Editing a nanobody against a Paenibacillus superoxide dismutase

The target was the Cu-Zn superoxide dismutase of Paenibacillus, or possibly one domain of it: MKSLTIIMTVSLGLLALTGCQNVKSAATTEAASPPSELKVSLIGMSGQSIGTAKLTSVQEGVQIELQVSGLTPGLHGLHFHEKAICEAPSFESAGAHFNPMKKEHGFLNPKGAHAGDLPNLVVDEQGNGKFNAITKAVVMLPNKSNSLLKQGGTSLVIHEKEDDLKTDPTGNSGKRIACGAVK

The starting nanobody was: QVQLVESGGGLVQAGGSLRLSCTASGRTISTDWMAWFRQAPGKERDRVSAIMGGGVNTWYHDSVKGRFTISRDNAKNTVYLQMNSLKPEDTAVYYCAAQRYLGGFGEEDFDYWGQGTQVTVSS

This is the structural model for those sequences.
């Protein structure tokens, strides 16, 4: 039985050249990779900075690390929305939940979830919120339907009330109280 | 290799309490989405409770809400299910499951499963 051998040759790093442009350096021959990491600044209803999120592209999707302050204690709905436009105070400019696969809201809805759906943010008695999770429902590769960096971008939005994780279209999570553009 | 091991099952009379434990080895589960499922005889496996992310985001099936409490102890790499006011309909094999990455709450979304522990509630 003959083994099929697939030889993949990766040429790295030799940039010698006078008129010898046959060797492509990684830096000169490839389209720029999408960002592997993105900082998102979040503003509240008065336009004030309330904190940041770090979005990291990982093999299985996107890691979200969020740190915010100045919010009411308790559970708050947290979602990606379809537009990277954060006009205070209402943040209606962010559009609906990011939902490229045309599903219903909620992890606990059999017809769910939106690609932009996330677990609730927990805000402590001092008004501080931290969130860390990896979601496989979105990516940061720009030419995918579930890309956070699609044309027009997306936004990360915090709501006033708990998301029940089930009720279409918003989990009964109430008004938008913070927004950060993802672009 | 990731392994989940349940313990704490047994026979209990209605109205009683049990505490299930799920101890992980092979990875730290402090940021995983952890869940309890149960399967009664002749029935499909059903969702019981979950604890999500690195925080305190918890979920309970309506049939157990107010009676069951999920929690975690990161120092012991363990998730617990405190089951109070047990009813005969709670009789099932209880399974612990872990999801590294958020995707959904279906069985197919969980990457690691324990072998299960039997809970029997007599009337």
């Amino acid at each position: 039985m003959k083994s099929l051998t697939i030889i993949m040759t990766v040429s790295l790093g030799l940039l010698a050249l006078t008129g010898c442009q046959n060797v492509k350096s990684a830096a000169t021959t490839e389209a720029a990779s999408p960002p592997s990491e993105l900082k998102v600044s979040l503003i509240g209803m008065s336009g004030q900075s309330i904190g940041t999120a770090k979005l990291t592209s990982v093999q299985e999707g996107v890691q979200i690390e969020l740190q915010v302050s100045g919010l009411t204690p308790g559970l708050h709905g947290l979602h990606f929305h379809e537009k990277a436009i954060c006009e205070a105070p209402s943040f209606e400019s962010a559009g609906a939940h990011f939902n490229p696969m045309k599903k219903e809201h909620g992890f606990l809805n059999p017809k769910g979830a939106h690609a932009g759906d996330l677990p609730n943010l927990v805000v402590d008695e001092q008004g501080n919120g931290k969130f860390n999770a990896i979601t496989k429902a979105v990516v940061m590769l720009p030419n995918k339907s579930n890309s956070l960096l699609k044309q027009g971008g997306t936004s990360l939005v915090i709501h006033e009330k708990e998301d029940d994780l089930k009720t279409d279209p918003t989990g009964n999570s109430g008004k938008r109280i913070a927004c950060g553009a993802v672009k | 290799q990731v392994q989940l091991v349940e313990s704490g099952g047994g026979l209990v009379q209605a109205g009683g309490s049990l505490r299930l434990s799920c101890t992980a080895s092979g990875r730290t589960i402090s940021t995983d989405w952890m869940a309890w499922f149960r399967q009664a005889p002749g029935k499909e496996r059903d969702r019981v409770s979950a604890i999500m992310g690195g925080g305190v985001n918890t979920w309970y099936h309506d049939s157990v809400k107010g009676r069951f409490t999920i929690s975690r102890d990161n120092a012991k790499n363990t998730v617990y299910l405190q089951m109070n006011s047990l009813k005969p309909e709670d009789t099932a094999v209880y399974y612990c499951a872990a999801q590294r990455y958020l995707g959904g709450f279906g069985e197919e979304d969980f990457d690691y499963w324990g072998q299960g522990t039997q809970v029997t509630v007599s009337s």

Every structure and binding outcome described here came from prediction, and none was measured.

The first variant changed Asn57 to Lys in the nanobody's CDR2 (numbering runs sequentially along each chain). The asparagine had only grazed the target's Leu75 and Asn120. Predicted binding was much stronger, and this variant became the incumbent, the design on which further edits were made. Lys57 lay against the target's Glu162 and Leu165 and formed a salt bridge with the glutamate. Lysine probably suited the spot because it offers a hydrocarbon stem to the leucine and a positive tip to the acid. Elsewhere, the binder's Arg47 and Trp59 gained contact with target Pro110, and its Tyr101 gained a backbone hydrogen bond to target Lys136.

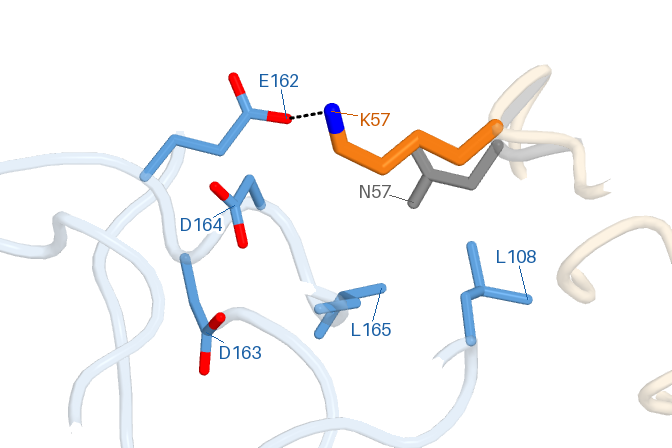
Asn57 to Lys near target Glu162 and Leu165, with the old binder laid onto the new pose, the old side chain in gray, the new one in orange and target residues in blue. Each close-up shows one of several predicted models, with close polar atoms joined by dashes; a bond that most other predictions lack is treated as absent in the text.

Two CDR2 edits came next, Met52 to Phe and Lys57 to Leu. Met52 had rested on the target's Leu108 and Leu165, while Lys57 held the salt bridge to Glu162. The pair came out far behind in the prediction. No reliable binding arrangement emerged. Losing the charge or crowding position 52 with a rigid ring could each have been responsible.

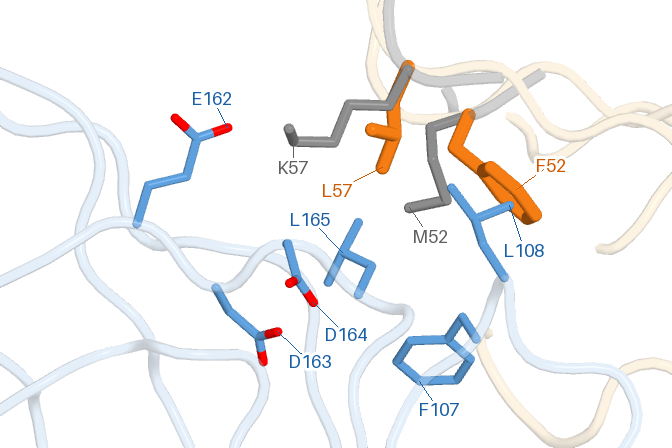
Met52 to Phe and Lys57 to Leu, laid onto the earlier design's pose, near target Leu108, Glu162 and Leu165.

In CDR3, Gly103 to Tyr replaced a residue that lightly brushed the target's Phe107, Ala113, Lys136 and Ala137. Predicted affinity was far lower, and the nanobody could not be placed with confidence. The loop may have lacked room for a ring here, or needed a backbone shape that glycine adopts most easily.

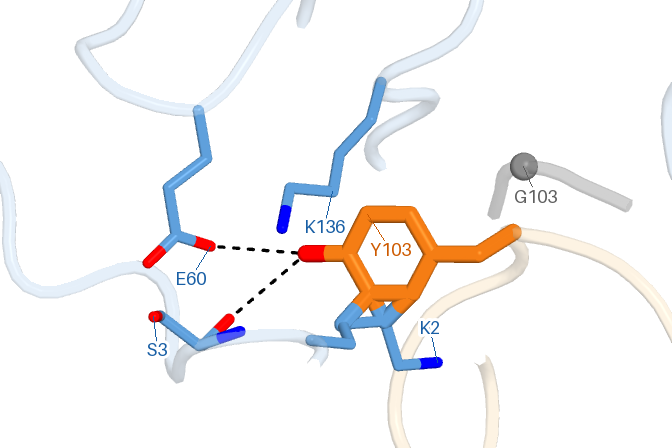
Gly103 to Tyr, shown with target Lys2, Ser3, Glu60 and Lys136.

Trp33 to Thr altered CDR1, where the tryptophan leaned on the target's Phe107 and Leu108. The edit was computed to be highly unfavorable. Thr33 kept no steady contact with the target. Although the binder's Leu102 picked up target Ala133, Arg47 and Trp59 lost their hold on Pro110, and Tyr101 lost its hydrogen bond to Lys136. A short, polar side chain probably left the hydrophobic patch uncovered and let the binder shift.

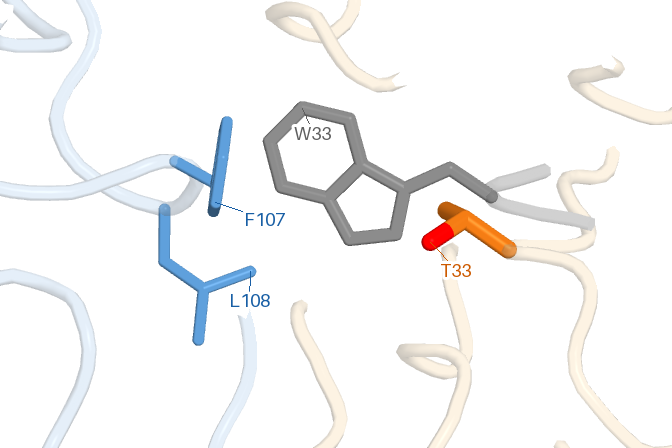
Trp33 to Thr beside target Phe107 and Leu108.

The next variant combined Tyr101 to Pro with Phe105 to Met in CDR3. The tyrosine had lain against the target's Glu60, Ile134 and Lys136, and the phenylalanine against its Leu108, Asn109 and Pro110. Predicted binding was much weaker. There was no trustworthy complex to inspect, but both aromatic rings were gone and proline restricts the backbone, so either edit might have unsettled the loop.

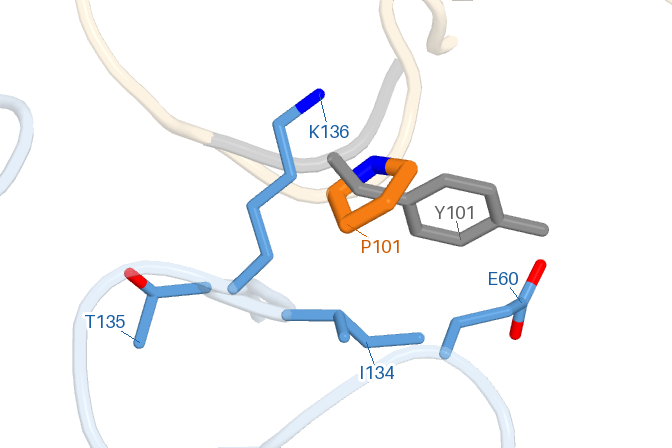
Tyr101 to Pro with target Glu60, Ile134, Thr135 and Lys136.

Tyr101 to His, made alone, changed the same contact with target Glu60, Ile134 and Lys136. It was predicted to impair binding severely, and it left the binder's position uncertain. Histidine is aromatic but smaller and more polar than tyrosine, and may have covered the isoleucine and the lysine's stem less well.

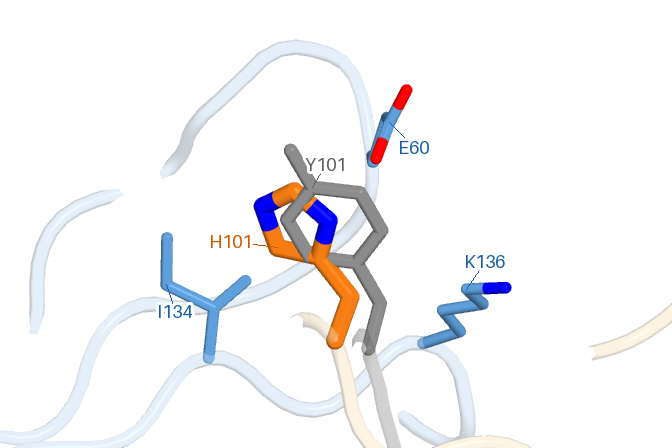
Tyr101 to His near target Glu60, Ile134 and Lys136.

Phe105 to Tyr was then paired with Asp109 to Lys. Phe105 had sat along the target loop from Leu108 to Pro110, and the binder's Asp109 had made a backbone hydrogen bond to target Lys136. This variant fell far behind the incumbent in the prediction, with no dependable fit to the target. A positive charge near Lys136 could have been repelled, or the added hydroxyl could have been hard to bury.

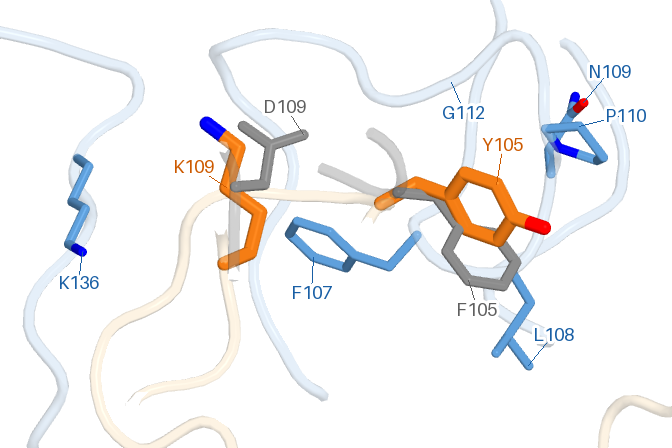
Phe105 to Tyr and Asp109 to Lys, with target Phe107 through Pro110 and Lys136.

Asp109 to Asn removed the charge from that same binder residue, whose backbone bonded to target Lys136. Predicted affinity was much lower. Yet Asn109 kept the hydrogen bond and even settled against the lysine, so the contacts did not explain the result. A loss of longer-range attraction to the positive charge was one possibility.

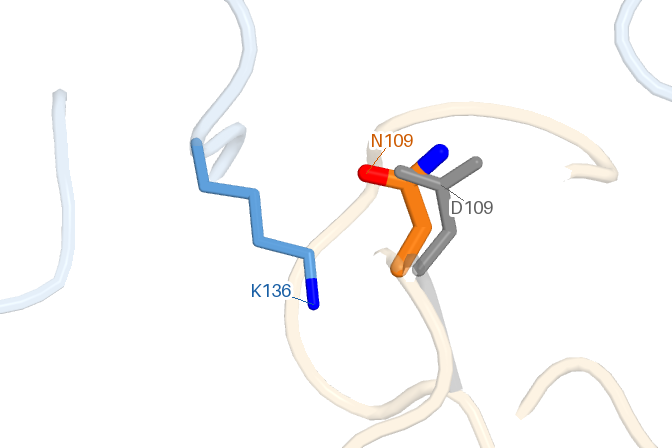
Asp109 to Asn beside target Lys136.

Another variant joined Tyr101 to His with Asp109 to Glu. Both original residues had hydrogen bonded to target Lys136 through their backbones, and the tyrosine also touched Glu60 and Ile134. The combination was computed to be strongly unfavorable and gave no convincing complex. Since histidine alone had already done poorly, this said little about whether glutamate could stand in for aspartate.

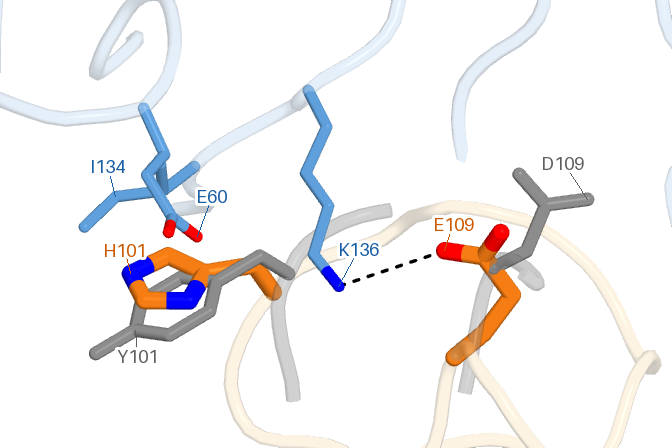
Tyr101 to His and Asp109 to Glu, with target Glu60, Ile134 and Lys136.

Back in CDR2, Met52 to Ala shortened the side chain that rested on target Leu108 and Leu165. Predicted affinity was higher, and the variant became the incumbent, carrying both Ala52 and Lys57. Alanine only skimmed Leu165, but the binder's Trp33 now reached that leucine. Trimming the methionine may have let neighboring residues settle closer, which would also fit the poor showing of the earlier variant containing Phe52.

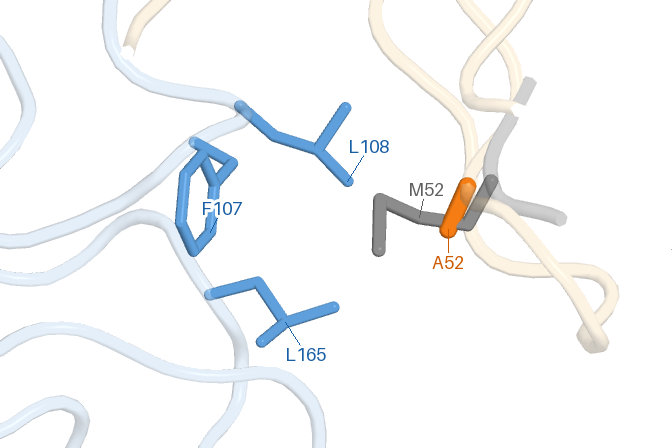
Met52 to Ala near target Phe107, Leu108 and Leu165.

On this incumbent, Tyr101 to Gln put a flexible amide where the ring had met target Glu60, Ile134 and Lys136. Predicted binding was far weaker, and where the nanobody sat was unclear. Glutamine can form hydrogen bonds, but it presumably could not replace the broad, flat surface of tyrosine.

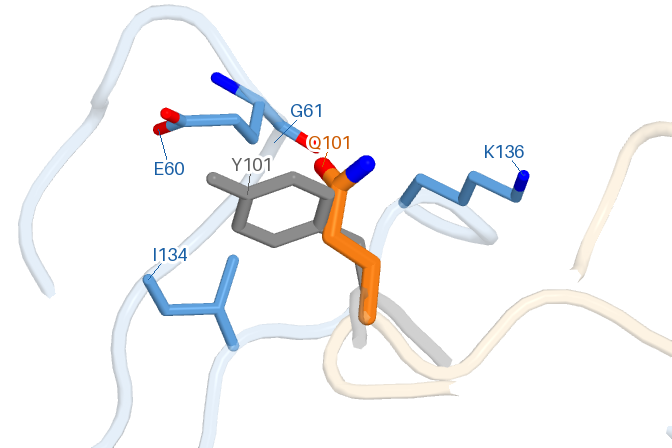
Tyr101 to Gln with target Glu60, Gly61, Ile134 and Lys136.

Leu102 to Tyr changed the neighboring CDR3 residue. The leucine had nestled among the target's Phe107, Pro119, Ile134 and Thr135, while its backbone hydrogen bonded to Thr135 and to the backbones of Ile134 and Lys136. The edit was predicted to impair binding greatly. Tyr102 kept those bonds and still touched Phe107 and Pro119, but it lay against Ala133 instead of Ile134 and Thr135, and the binder's Phe105 lost contact with target Asn109. The longer ring probably fitted this hydrophobic hollow less snugly than leucine did.

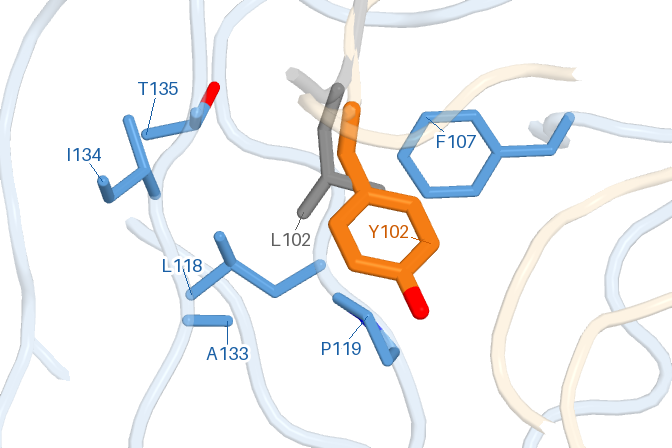
Leu102 to Tyr among target Phe107, Pro119, Ala133, Ile134 and Thr135.

Tyr101 to Lys brought a positive charge to the position touching target Glu60, Ile134 and Lys136. It came out far behind in the prediction, without a well-defined binding mode. Any attraction to Glu60 was apparently outweighed by the loss of the ring, perhaps along with repulsion from Lys136.

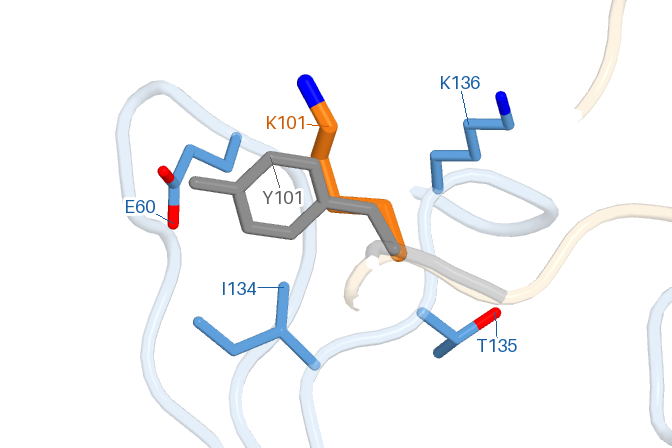
Tyr101 to Lys near target Glu60, Ile134, Thr135 and Lys136.

Trp59 to Met in CDR2 was tried together with Gly104 to Ser in CDR3. The tryptophan had covered target Leu108 and Pro110, and the glycine had made glancing contact with Phe107, Gly112 and Ala113. Together the edits were computed to be very unfavorable, and the modelled complex was too uncertain to read. Less hydrophobic cover at 59 and crowding at 104 were both plausible causes.

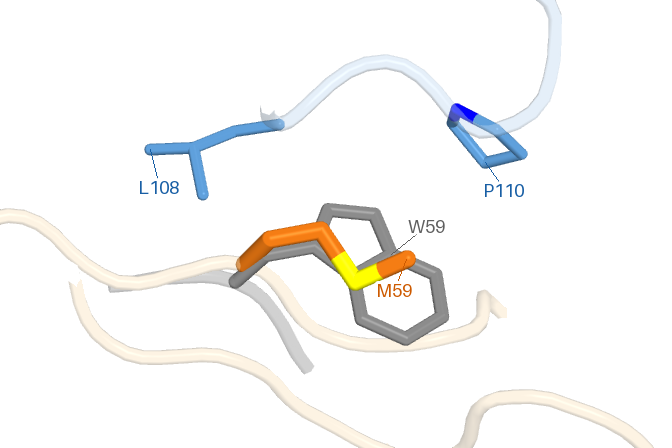
Trp59 to Met beside target Leu108 and Pro110.

Asp111 to Ser replaced the CDR3 residue that formed a salt bridge with target Lys136. Predicted affinity was far lower, and no secure placement was found. Neutral serine cannot make that bridge, which suggested that the charge pair helped anchor the loop.

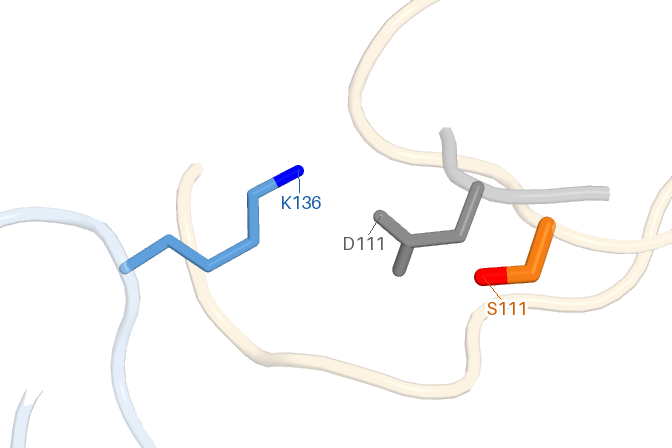
Asp111 to Ser with target Lys136.

Phe105 to Leu exchanged the ring lying on target Leu108, Asn109 and Pro110 for a branched side chain. This made predicted binding much weaker and left the binder's orientation unresolved. Hydrophobic character alone seemed insufficient, perhaps because it took a flat phenyl ring to span this stretch of loop.

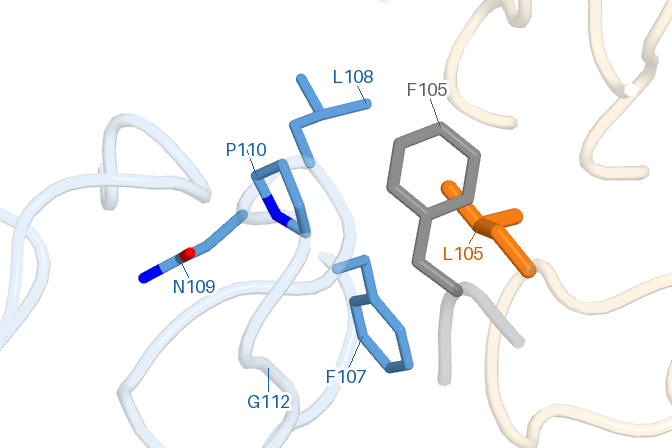
Phe105 to Leu alongside target Phe107 through Pro110 and Gly112.

Gly104 to Ala added a methyl group where the binder brushed target Phe107, Gly112 and Ala113. The variant finished far behind the incumbent in the prediction. Ala104 made only faint contact with the target's Lys103 and Ala113. The binder's Trp33 gained contact with Pro119 and its Trp59 hydrogen bonded to the Leu108 backbone, but Phe105 came away from target Leu108, Asn109 and Pro110. Even a methyl appeared enough to reshape CDR3 and dislodge the adjacent ring.

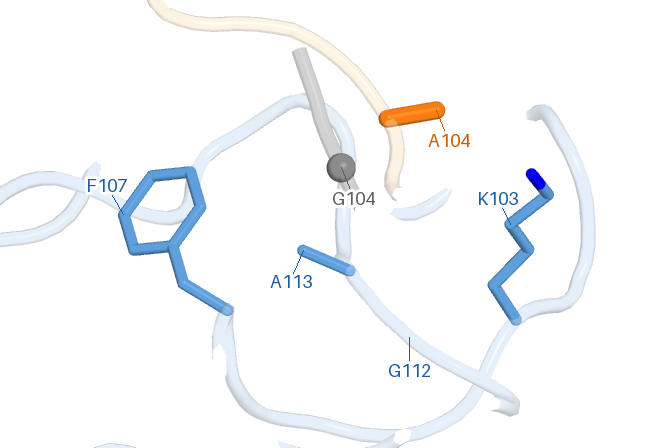
Gly104 to Ala near target Lys103, Phe107, Gly112 and Ala113.

Trp33 to Leu in CDR1 was combined with Gly54 to Pro in CDR2. The tryptophan had pressed against target Phe107, Leu108 and Leu165, while the glycine had no lasting target contact. The pair was predicted to improve binding, and this variant became the incumbent. Leu33 only grazed Phe107 and Leu108, but Pro54 lay against the target's Leu75, Asn120 and Val122. The binder's Ala52 also gained contact with Leu108, and its Phe105 with Phe107. Proline may have covered fresh surface and stiffened CDR2, while leucine kept a hydrophobic character that threonine had lacked. Neither edit was tried alone, so neither could be given the credit.

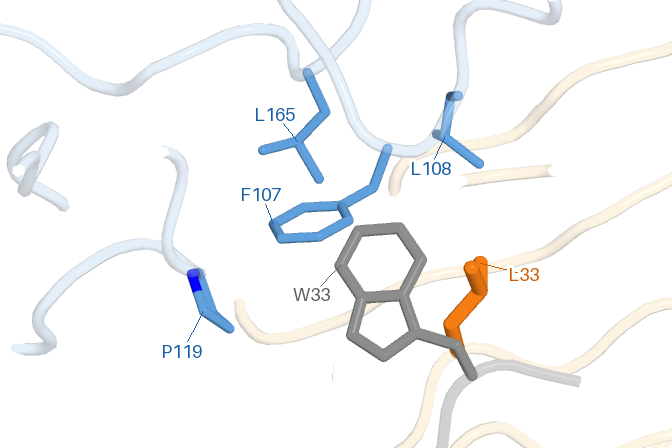
Trp33 to Leu with target Phe107, Leu108, Pro119 and Leu165.

That variant was the best overall, with much stronger predicted binding than the starting nanobody. It carried Trp33 to Leu, Met52 to Ala, Gly54 to Pro and Asn57 to Lys, and its interface was modelled with confidence.

Its sequence was: QVQLVESGGGLVQAGGSLRLSCTASGRTISTDLMAWFRQAPGKERDRVSAIAGPGVKTWYHDSVKGRFTISRDNAKNTVYLQMNSLKPEDTAVYYCAAQRYLGGFGEEDFDYWGQGTQVTVSS

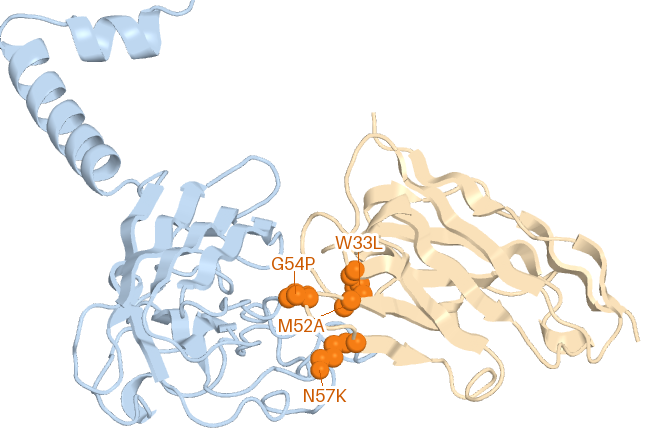
The whole final complex, with the target in pale blue, the binder in pale orange and the side chains that differ from the start as orange spheres.

Against this target, the predictions favored keeping CDR3 intact. That meant tyrosine at 101 against the target's Glu60, Ile134 and Lys136, leucine at 102 tucked beside Phe107 and Pro119 with its backbone bonded along Ile134 to Lys136, and phenylalanine at 105 across the target loop from Phe107 to Pro110. They also favored glycines at binder positions 103 and 104, and aspartates at 109 and 111 near target Lys136.

Outside CDR3, the predictions favored a long, positive side chain at 57 to pair with target Glu162, a small one at 52, and proline at 54 together with leucine at 33. The binder's Trp59 and framework Arg47 completed the cover over target Pro110, and the backbone of its Thr58 bonded to target Lys166. The changes they argued against were replacing the rings at 101 and 105 with smaller or nonaromatic side chains, enlarging residues 102 to 104, neutralizing either aspartate, and putting a short, polar residue at 33.